# Mutating a nanobody against a Bacillales anti-sigma factor antagonist

The surface covered by this nanobody is a largely helical patch on an anti-sigma factor antagonist from Bacillales. Adjoining loops complete the site, which mixes hydrophobic side chains with polar and charged ones.

Target sequence: MNAIRKFTVYKQSNGKENIIYLSGELDLSAASELAAVLDSVVNQENQSLTLDLRELRYIDSTGIGMFVSVLKVRASMKAAFHIQHIPAKIQRLFDLTGVSRYFVNGNSPTANQRATERKEEII

Starting nanobody sequence: QLQLVESGGGLVQAGGSLRLSCTASGSGQAMGWFRQGPGKEREFVAYIDVIGGGTYYADSVKGRFTISRDNAKNTLYLQMNSLKSEDTAVYYCAAFRIINFRIEPVWGKGTRVTVSS

Predicted structure:
Amino acid sequence: MNAIRKFTVYKQSNGKENIIYLSGELDLSAASELAAVLDSVVNQENQSLTLDLRELRYIDSTGIGMFVSVLKVRASMKAAFHIQHIPAKIQRLFDLTGVSRYFVNGNSPTANQRATERKEEII
Amino acid sequence: QLQLVESGGGLVQAGGSLRLSCTASGSGQAMGWFRQGPGKEREFVAYIDVIGGGTYYADSVKGRFTISRDNAKNTLYLQMNSLKSEDTAVYYCAAFRIINFRIEPVWGKGTRVTVSS
């Protein structure tokens, strides 16, 4: 069986929230599949939108650019957008590319400034 | 406003090598090469992630083609080795931008590669 999937996307909706589960490798080859799912939910301003990255093994600048674009659209509508369960490897990439302040778990666009203000706290 | 200009196409014997170039006025999140053979749809050849430098290839060209980018010159390259007649095609440079979470490709005009036996 050669059906090892490089990328899968699964939407779970309950009328109040949309959770998009991303698995595998998100790069240019996967972008159209993800965009098609996002088309169905991004403009639903009265429902929250969450990307779940628990099973995501890889993302590149194409995938990060898609996430930033979703954030911008959701922010313009003042609609909730969250990213959750970010694997450590992917979090490091967010840090290196300068987008981590926008993607802290549970954050809306307005909450990102607060997370940035707390990065001076050291243990 | 992003413009892409390919060069380096030509006639080459099977088993030979050719290097394609694409000069860009800007970039997207990824750049790549596609090709369209006679009577076929345009197909993916290779792309490179602009920031991280990750490279990806179609199975038909793995081990024979190498994609690379010179950031200072804003130029994309495709080194094609061990060419086969099946590689005959018009090769297109592409840049991929994200517009409203969707991929928007920008295409060059193409450069013709002909592989003769």
């Amino acid at each position: 069986m050669n059906a090892i999937r490089k990328f899968t996307v699964y939407k779970q909706s309950n009328g109040k929230e949309n959770i998009i589960y991303l698995s595998g490798e998100l790069d240019l080859s996967a972008a159209s599949e993800l965009a098609a799912v996002l088309d169905s939910v991004v403009n639903q301003e009265n429902q929250s939108l969450t990307l779940d990255l628990r099973e995501l093994r890889y993302i590149d600048s194409t995938g990060i650019g898609m996430f930033v674009s979703v954030l911008k659209v959701r922010a313009s509508m003042k609609a909730a957008f969250h990213i959750q369960h970010i694997p450590a490897k992917i979090q490091r990439l967010f840090d290196l590319t300068g987008v981590s302040r926008y993607f802290v778990n549970g954050n809306s666009p307005t909450a990102n400034q607060r997370a940035t203000e707390r990065k001076e706290e050291i243990i | 406003q992003l413009q892409l200009v390919e060069s380096g196409g030509g006639l080459v014997q099977a088993g030979g090598s050719l290097r394609l170039s694409c000069t860009a006025s800007g970039s997207g999140q990824a750049m790549g090469w596609f090709r369209q053979g006679p009577g076929k749809e345009r197909e993916f050849v290779a792309y490179i992630d602009v920031i991280g430098g990750g490279t990806y290839y179609a199975d038909s060209v793995k081990g024979r083609f190498t994609i690379s980018r010179d950031n200072a010159k804003n130029t994309l390259y495709l080194q094609m080795n061990s060419l086969k007649s099946e590689d005959t095609a018009v090769y297109y440079c592409a840049a991929f931008r994200i517009i409203n979470f969707r991929i928007e490709p920008v295409w060059g005009k193409g450069t013709r590669v002909t592989v003769s036996s």

All structures and effects of mutation described here are computed predictions, not measurements. Numbering runs sequentially along each chain, without an antibody scheme, and residues belong to the binder unless labelled as the target's. Each step mutates the baseline, the best design so far, and only improvements are carried forward.

## Step 1: I103P

I103 lies in CDR3, the third binding loop, and its contacts are unknown because the starting design cannot be placed reliably on the target. I103P renders the binder far more potent in predicted binding and enters the baseline. Proline rests against target L28, A31 and T62, and its ring may hold the loop in a suitable shape.

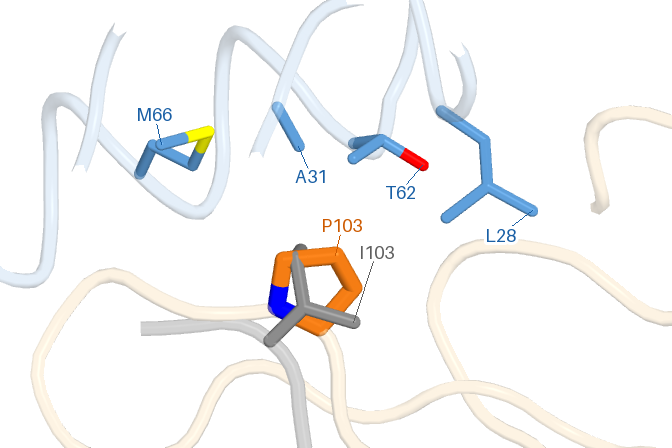
I103P with target L28, A31, T62 and M66, showing the old side chain in gray, the new in orange and target residues in blue. The close-ups each come from a single predicted structure, whose polar contacts are dashed; the text goes by what most predictions agree on, which may be fewer bonds.

## Step 2: D49Q/N100S

D49 in CDR2 hydrogen-bonds to the backbone and side chain of target S61, beside the like-charged target D60. N100 only grazes target S69. The predicted outcome of D49Q/N100S is a large loss of binding. No reliable pose remains, so the two effects cannot be separated.

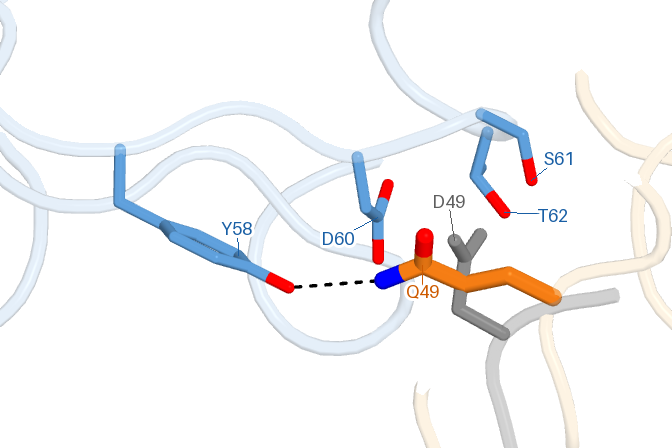
D49Q with target Y58, D60, S61 and T62.

## Step 3: D49Q

Alone, this mutation removes the negative charge beside target D60 and S61. For the D49Q variant, the computed strength of binding shrinks. Glutamine hydrogen-bonds to target D60, S61 and T62, so the contacts do not explain the loss. Aspartate may simply accept stronger hydrogen bonds.

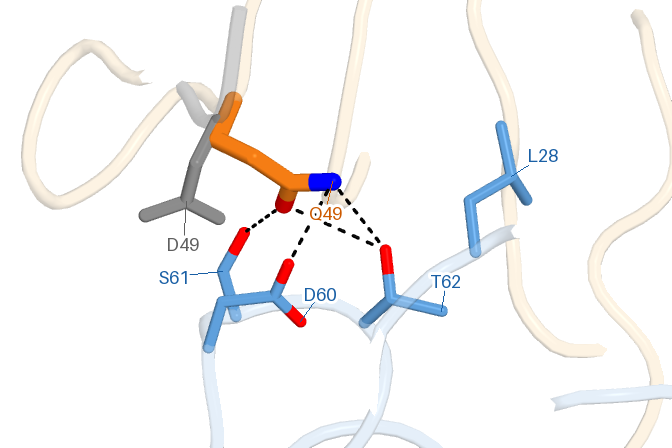
D49Q with target L28, D60, S61 and T62.

## Step 4: I98F/P103L

In CDR3, I98 lies against target G65 and M66, and P103 against target L28, A31 and T62. Variant I98F/P103L is predicted to be strongly affinity-lowering. Its placement becomes uncertain, perhaps because phenylalanine crowds the target helix or the loop loosens without proline.

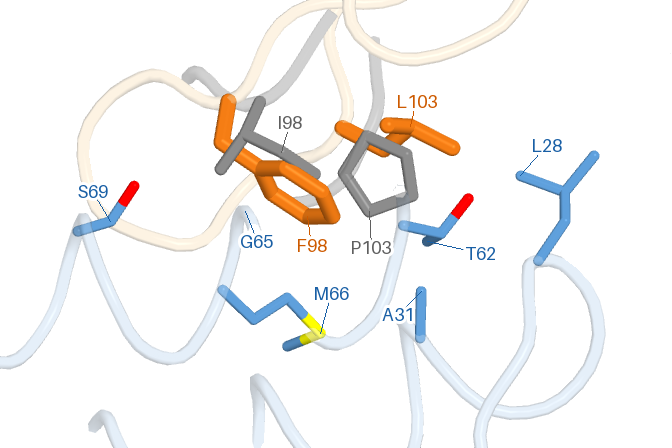
I98F/P103L with target L28, A31, T62, G65 and M66.

## Step 5: D49L/I98L

Leucines replace D49, which bonds to target S61, and I98, which covers target G65 and M66. D49L/I98L renders the modelled binder far less potent, with no dependable pose. Leucine cannot supply aspartate's hydrogen bonds, although altered branching at 98 may also contribute.

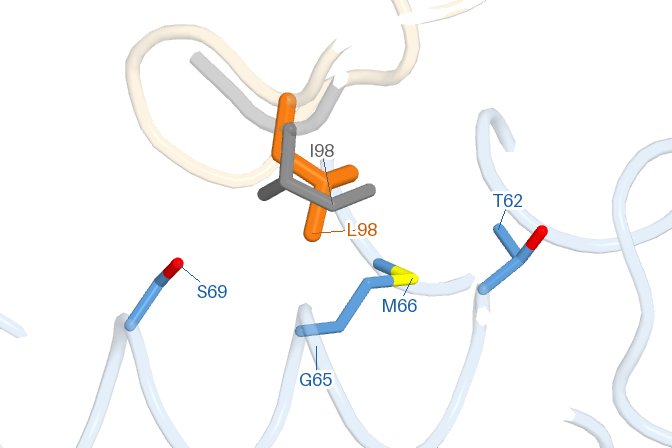
I98L with target T62, G65, M66 and S69.

## Step 6: Y56V/F96A

Y56, at the edge of CDR2, hydrogen-bonds to target Y58, while F96 in CDR3 contacts target L28. The expected outcome of Y56V/F96A is a large loss of binding. Valine finds no steady partner, alanine merely brushes target I123, and the binder shifts, parting Q29 from target S61. One or both aromatic rings probably help to seat it.

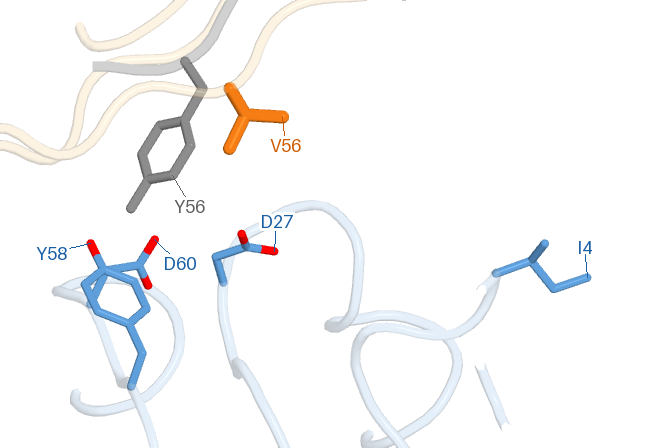
Y56V with target I4, D27, Y58 and D60.

## Step 7: Q29Y/F96T

Q29 in CDR1 touches target S61 and T62, and its backbone hydrogen-bonds to that serine. F96 meets target L28. For the Q29Y/F96T variant, predicted binding strength shrinks sharply, and no trustworthy pose emerges. Added bulk at 29 or lost hydrophobic contact at 96 could be responsible.

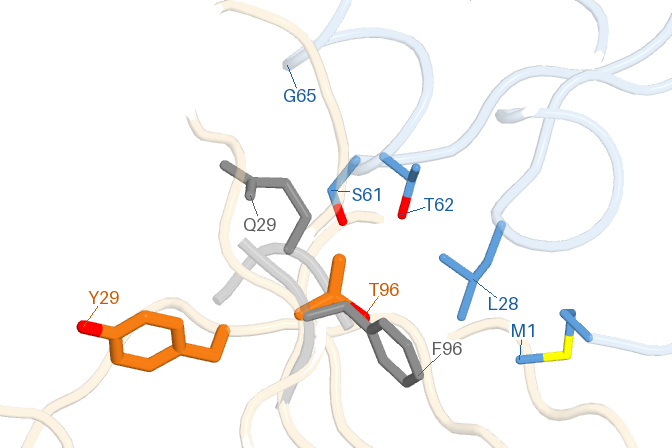
Q29Y/F96T laid onto the baseline pose, with target L28, S61, T62 and G65.

## Step 8: Y47P/Y56F

Y47, just ahead of the CDR2 loop, leans on target L28 and hydrogen-bonds to its backbone. Y56 bonds to target Y58. Variant Y47P/Y56F is modelled as strongly affinity-lowering and cannot be placed confidently. Both hydroxyls are gone, and proline may also distort the binder's strand.

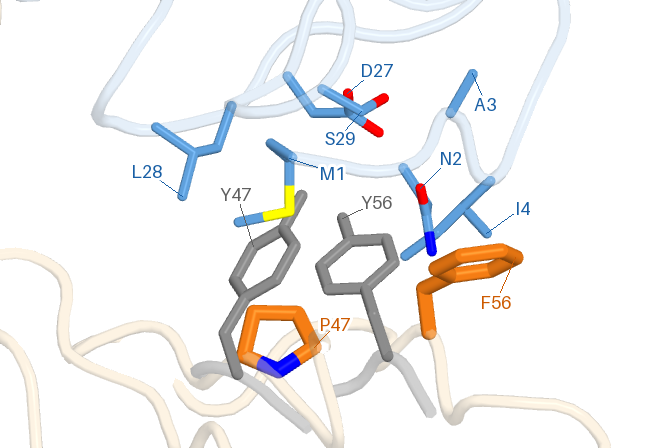
Y47P/Y56F laid onto the baseline pose, with target I4, D27, L28 and S29.

## Step 9: I51D

I51 in CDR2 sits against target S61. I51D renders the binder far less potent in the prediction, leaving its pose unresolved. A likely reason is the cost of burying a charge where a hydrophobic side chain fits.

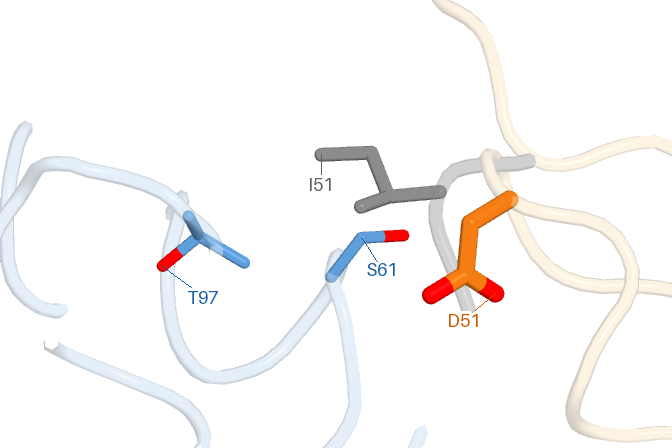
I51D laid onto the baseline pose, with target S61 and T97.

## Step 10: Y56L

Leucine replaces the tyrosine that hydrogen-bonds to target Y58. The computed outcome of Y56L is no real change in binding, and the baseline keeps tyrosine. Leucine contacts target D27, which may offset the lost bond. The binder shifts and Q29 leaves target S61, as in step 6, so losing that contact is unlikely to explain the earlier drop.

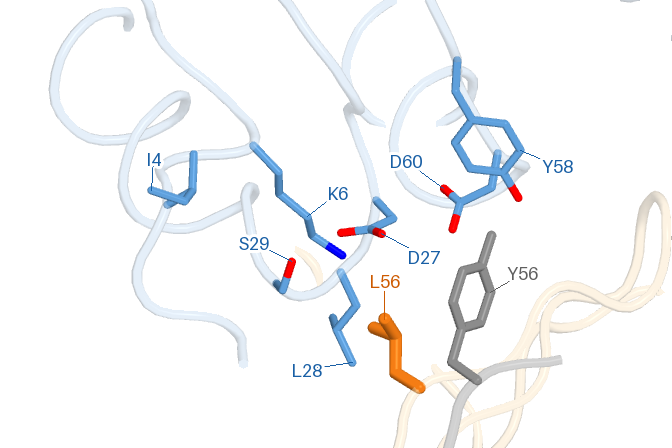
Y56L with target K6, D27, Y58 and D60.

## Step 11: Q29N/A30Y

Q29 contacts target S61 and T62, while its neighbour A30 just reaches target T62. For the Q29N/A30Y variant, expected binding strength falls steeply, and the pose becomes unreliable. Tyrosine may be too large here, though the shorter amide at 29 could also matter.

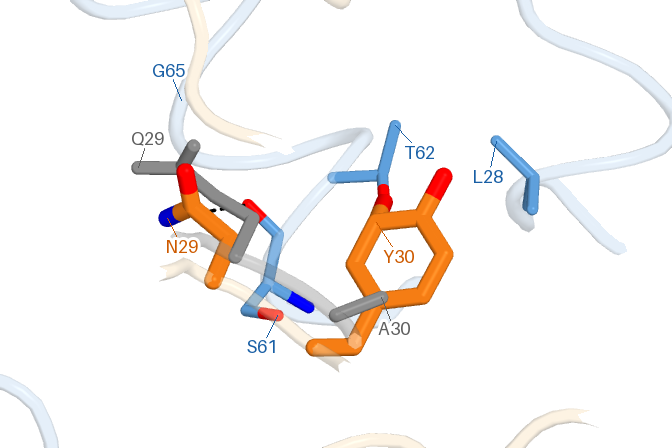
Q29N/A30Y with target L28, S61, T62 and G65.

## Step 12: G52T/F101Y

G52 in CDR2 has no consistent contact. F101 in CDR3 nestles among target L38, V42, S69, V70 and V73, with a backbone hydrogen bond to the serine. Variant G52T/F101Y is predicted to be affinity-enhancing and becomes the baseline.

T52 hydrogen-bonds to target Y58 and touches target D60. Y101 keeps the backbone bond and much of the packing, exchanges target V73 for A35, and hydrogen-bonds to target D39. Either new hydroxyl could account for the gain.

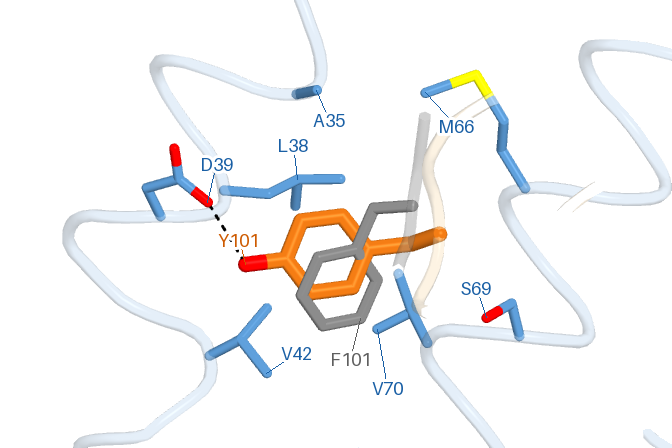
F101Y with target A35, L38, D39, V42, S69 and V70.

## Step 13: P103M

In this baseline, P103 contacts target L28 and A31. P103M renders the binder less potent in modelled binding. Methionine reaches target L28 and T62, but presumably lacks proline's restraint on the loop.

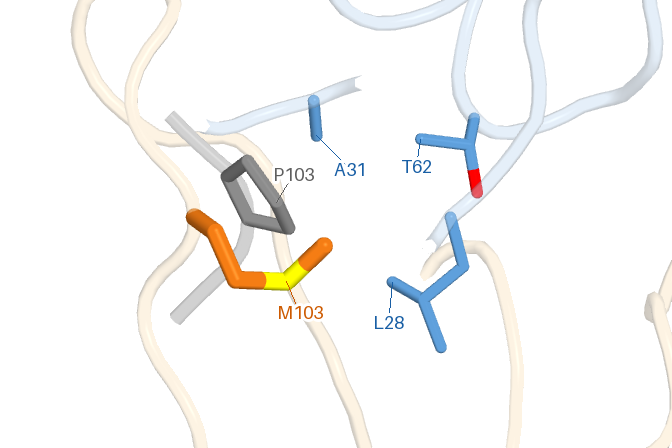
P103M with target L28, A31 and T62.

## Step 14: A30S/I51L

A30 lightly touches target L28 and T62, and I51 meets target S61 and T97. The predicted outcome of A30S/I51L is a gain in binding, and both mutations join the baseline.

S30 hydrogen-bonds to target S61, while L51 adds target L93 to its partners. Target T62 gains a hydrogen bond from Y47 and contact with I98, although Q29 lets go of target S61 and T62. The benefit may come from either mutation or from their joint rearrangement of the interface.

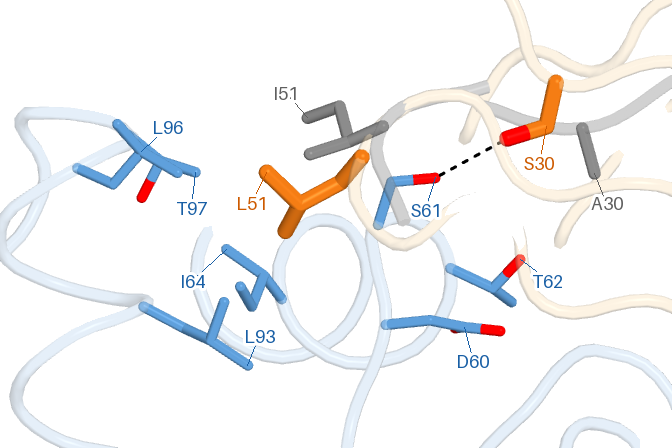
A30S/I51L with target S61, T62, L93 and T97.

## Step 15: S30I

Isoleucine replaces the serine bonded to target S61. For the S30I variant, computed binding strength shrinks. I30 only skims target L28, D60 and T62. Q29 regains target S61, but Y47 loses its bond to target T62, D49 its packing with target D60, and L51 its reach to target L93. The larger, nonpolar side chain seems to unsettle its neighbours.

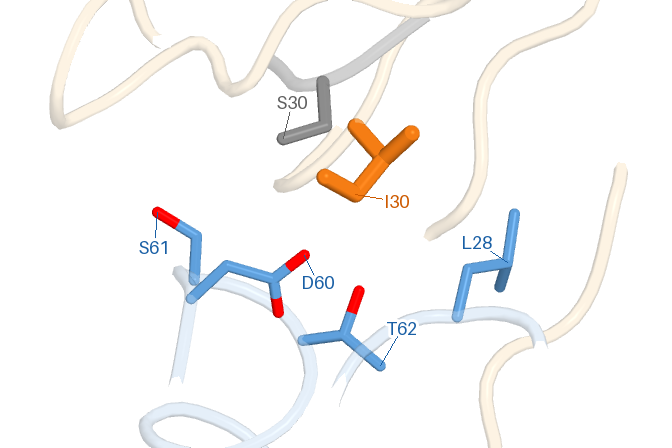
S30I with target L28, D60, S61 and T62.

## Step 16: P103L

P103 now touches target L28, A31 and T62. Variant P103L is modelled as affinity-lowering. Leucine keeps the same partners, so the contacts offer no explanation. A backbone effect would fit proline's advantage over isoleucine, methionine and leucine alike.

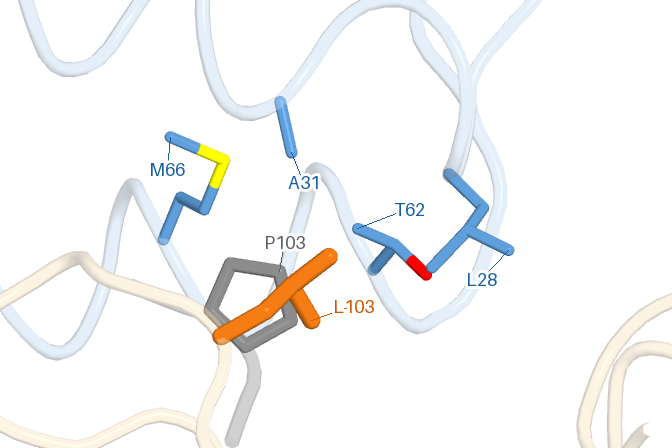
P103L with target L28, A31, T62 and M66.

## Step 17: Y101F

Y101 lies among target A35, L38, V42 and V70 and hydrogen-bonds to target D39 and S69. Y101F renders the binder less potent in predicted binding. Phenylalanine loses target A35 and D39 while keeping the rest. Because T52 stays in place, this suggests that the tyrosine hydroxyl contributes in its own right.

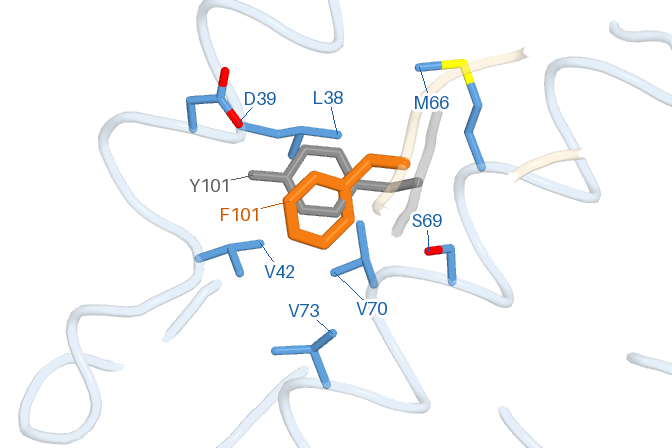
Y101F with target L38, D39, V42, S69 and V70.

## A30S/I51L/G52T/F101Y/I103P

The best design combines the mutations of steps 1, 12 and 14. Its predicted binding is far better than that of the start, and its interface is modelled with confidence.

Final sequence: QLQLVESGGGLVQAGGSLRLSCTASGSGQSMGWFRQGPGKEREFVAYIDVLTGGTYYADSVKGRFTISRDNAKNTLYLQMNSLKSEDTAVYYCAAFRIINYRPEPVWGKGTRVTVSS

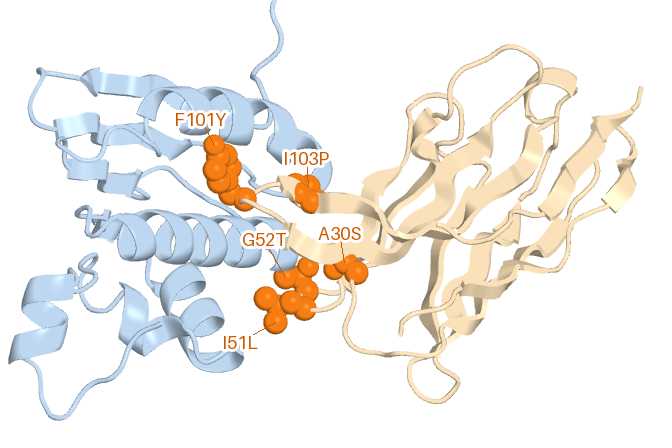
The final complex, with the target pale blue, the binder pale orange and side chains that differ from the start as orange spheres.

The predictions favor a CDR3 that lays hydrophobic side chains across the target helices: F96 on target L28, I98 on target T62, G65 and M66, and proline at 103 on target L28, A31 and T62. Tyrosine suits position 101, where it combines packing with a hydrogen bond to target D39, which also forms a salt bridge with R102.

Around target Y58 to T62, they favor hydrogen-bonding groups. The compact S30 and D49 engage target S61, Y47 engages target T62, and T52 and Y56 engage target Y58, though leucine is tolerated at 56. Position 51 calls for an aliphatic side chain directed toward target L93 and T97.

Single mutations argue against aspartate at 51, glutamine at 49, isoleucine at 30, removal of the hydroxyl at 101, and larger hydrophobic residues in place of P103. Changes at 29, 47, 96 and 98 also deserve caution, although their predicted losses come only from paired mutations.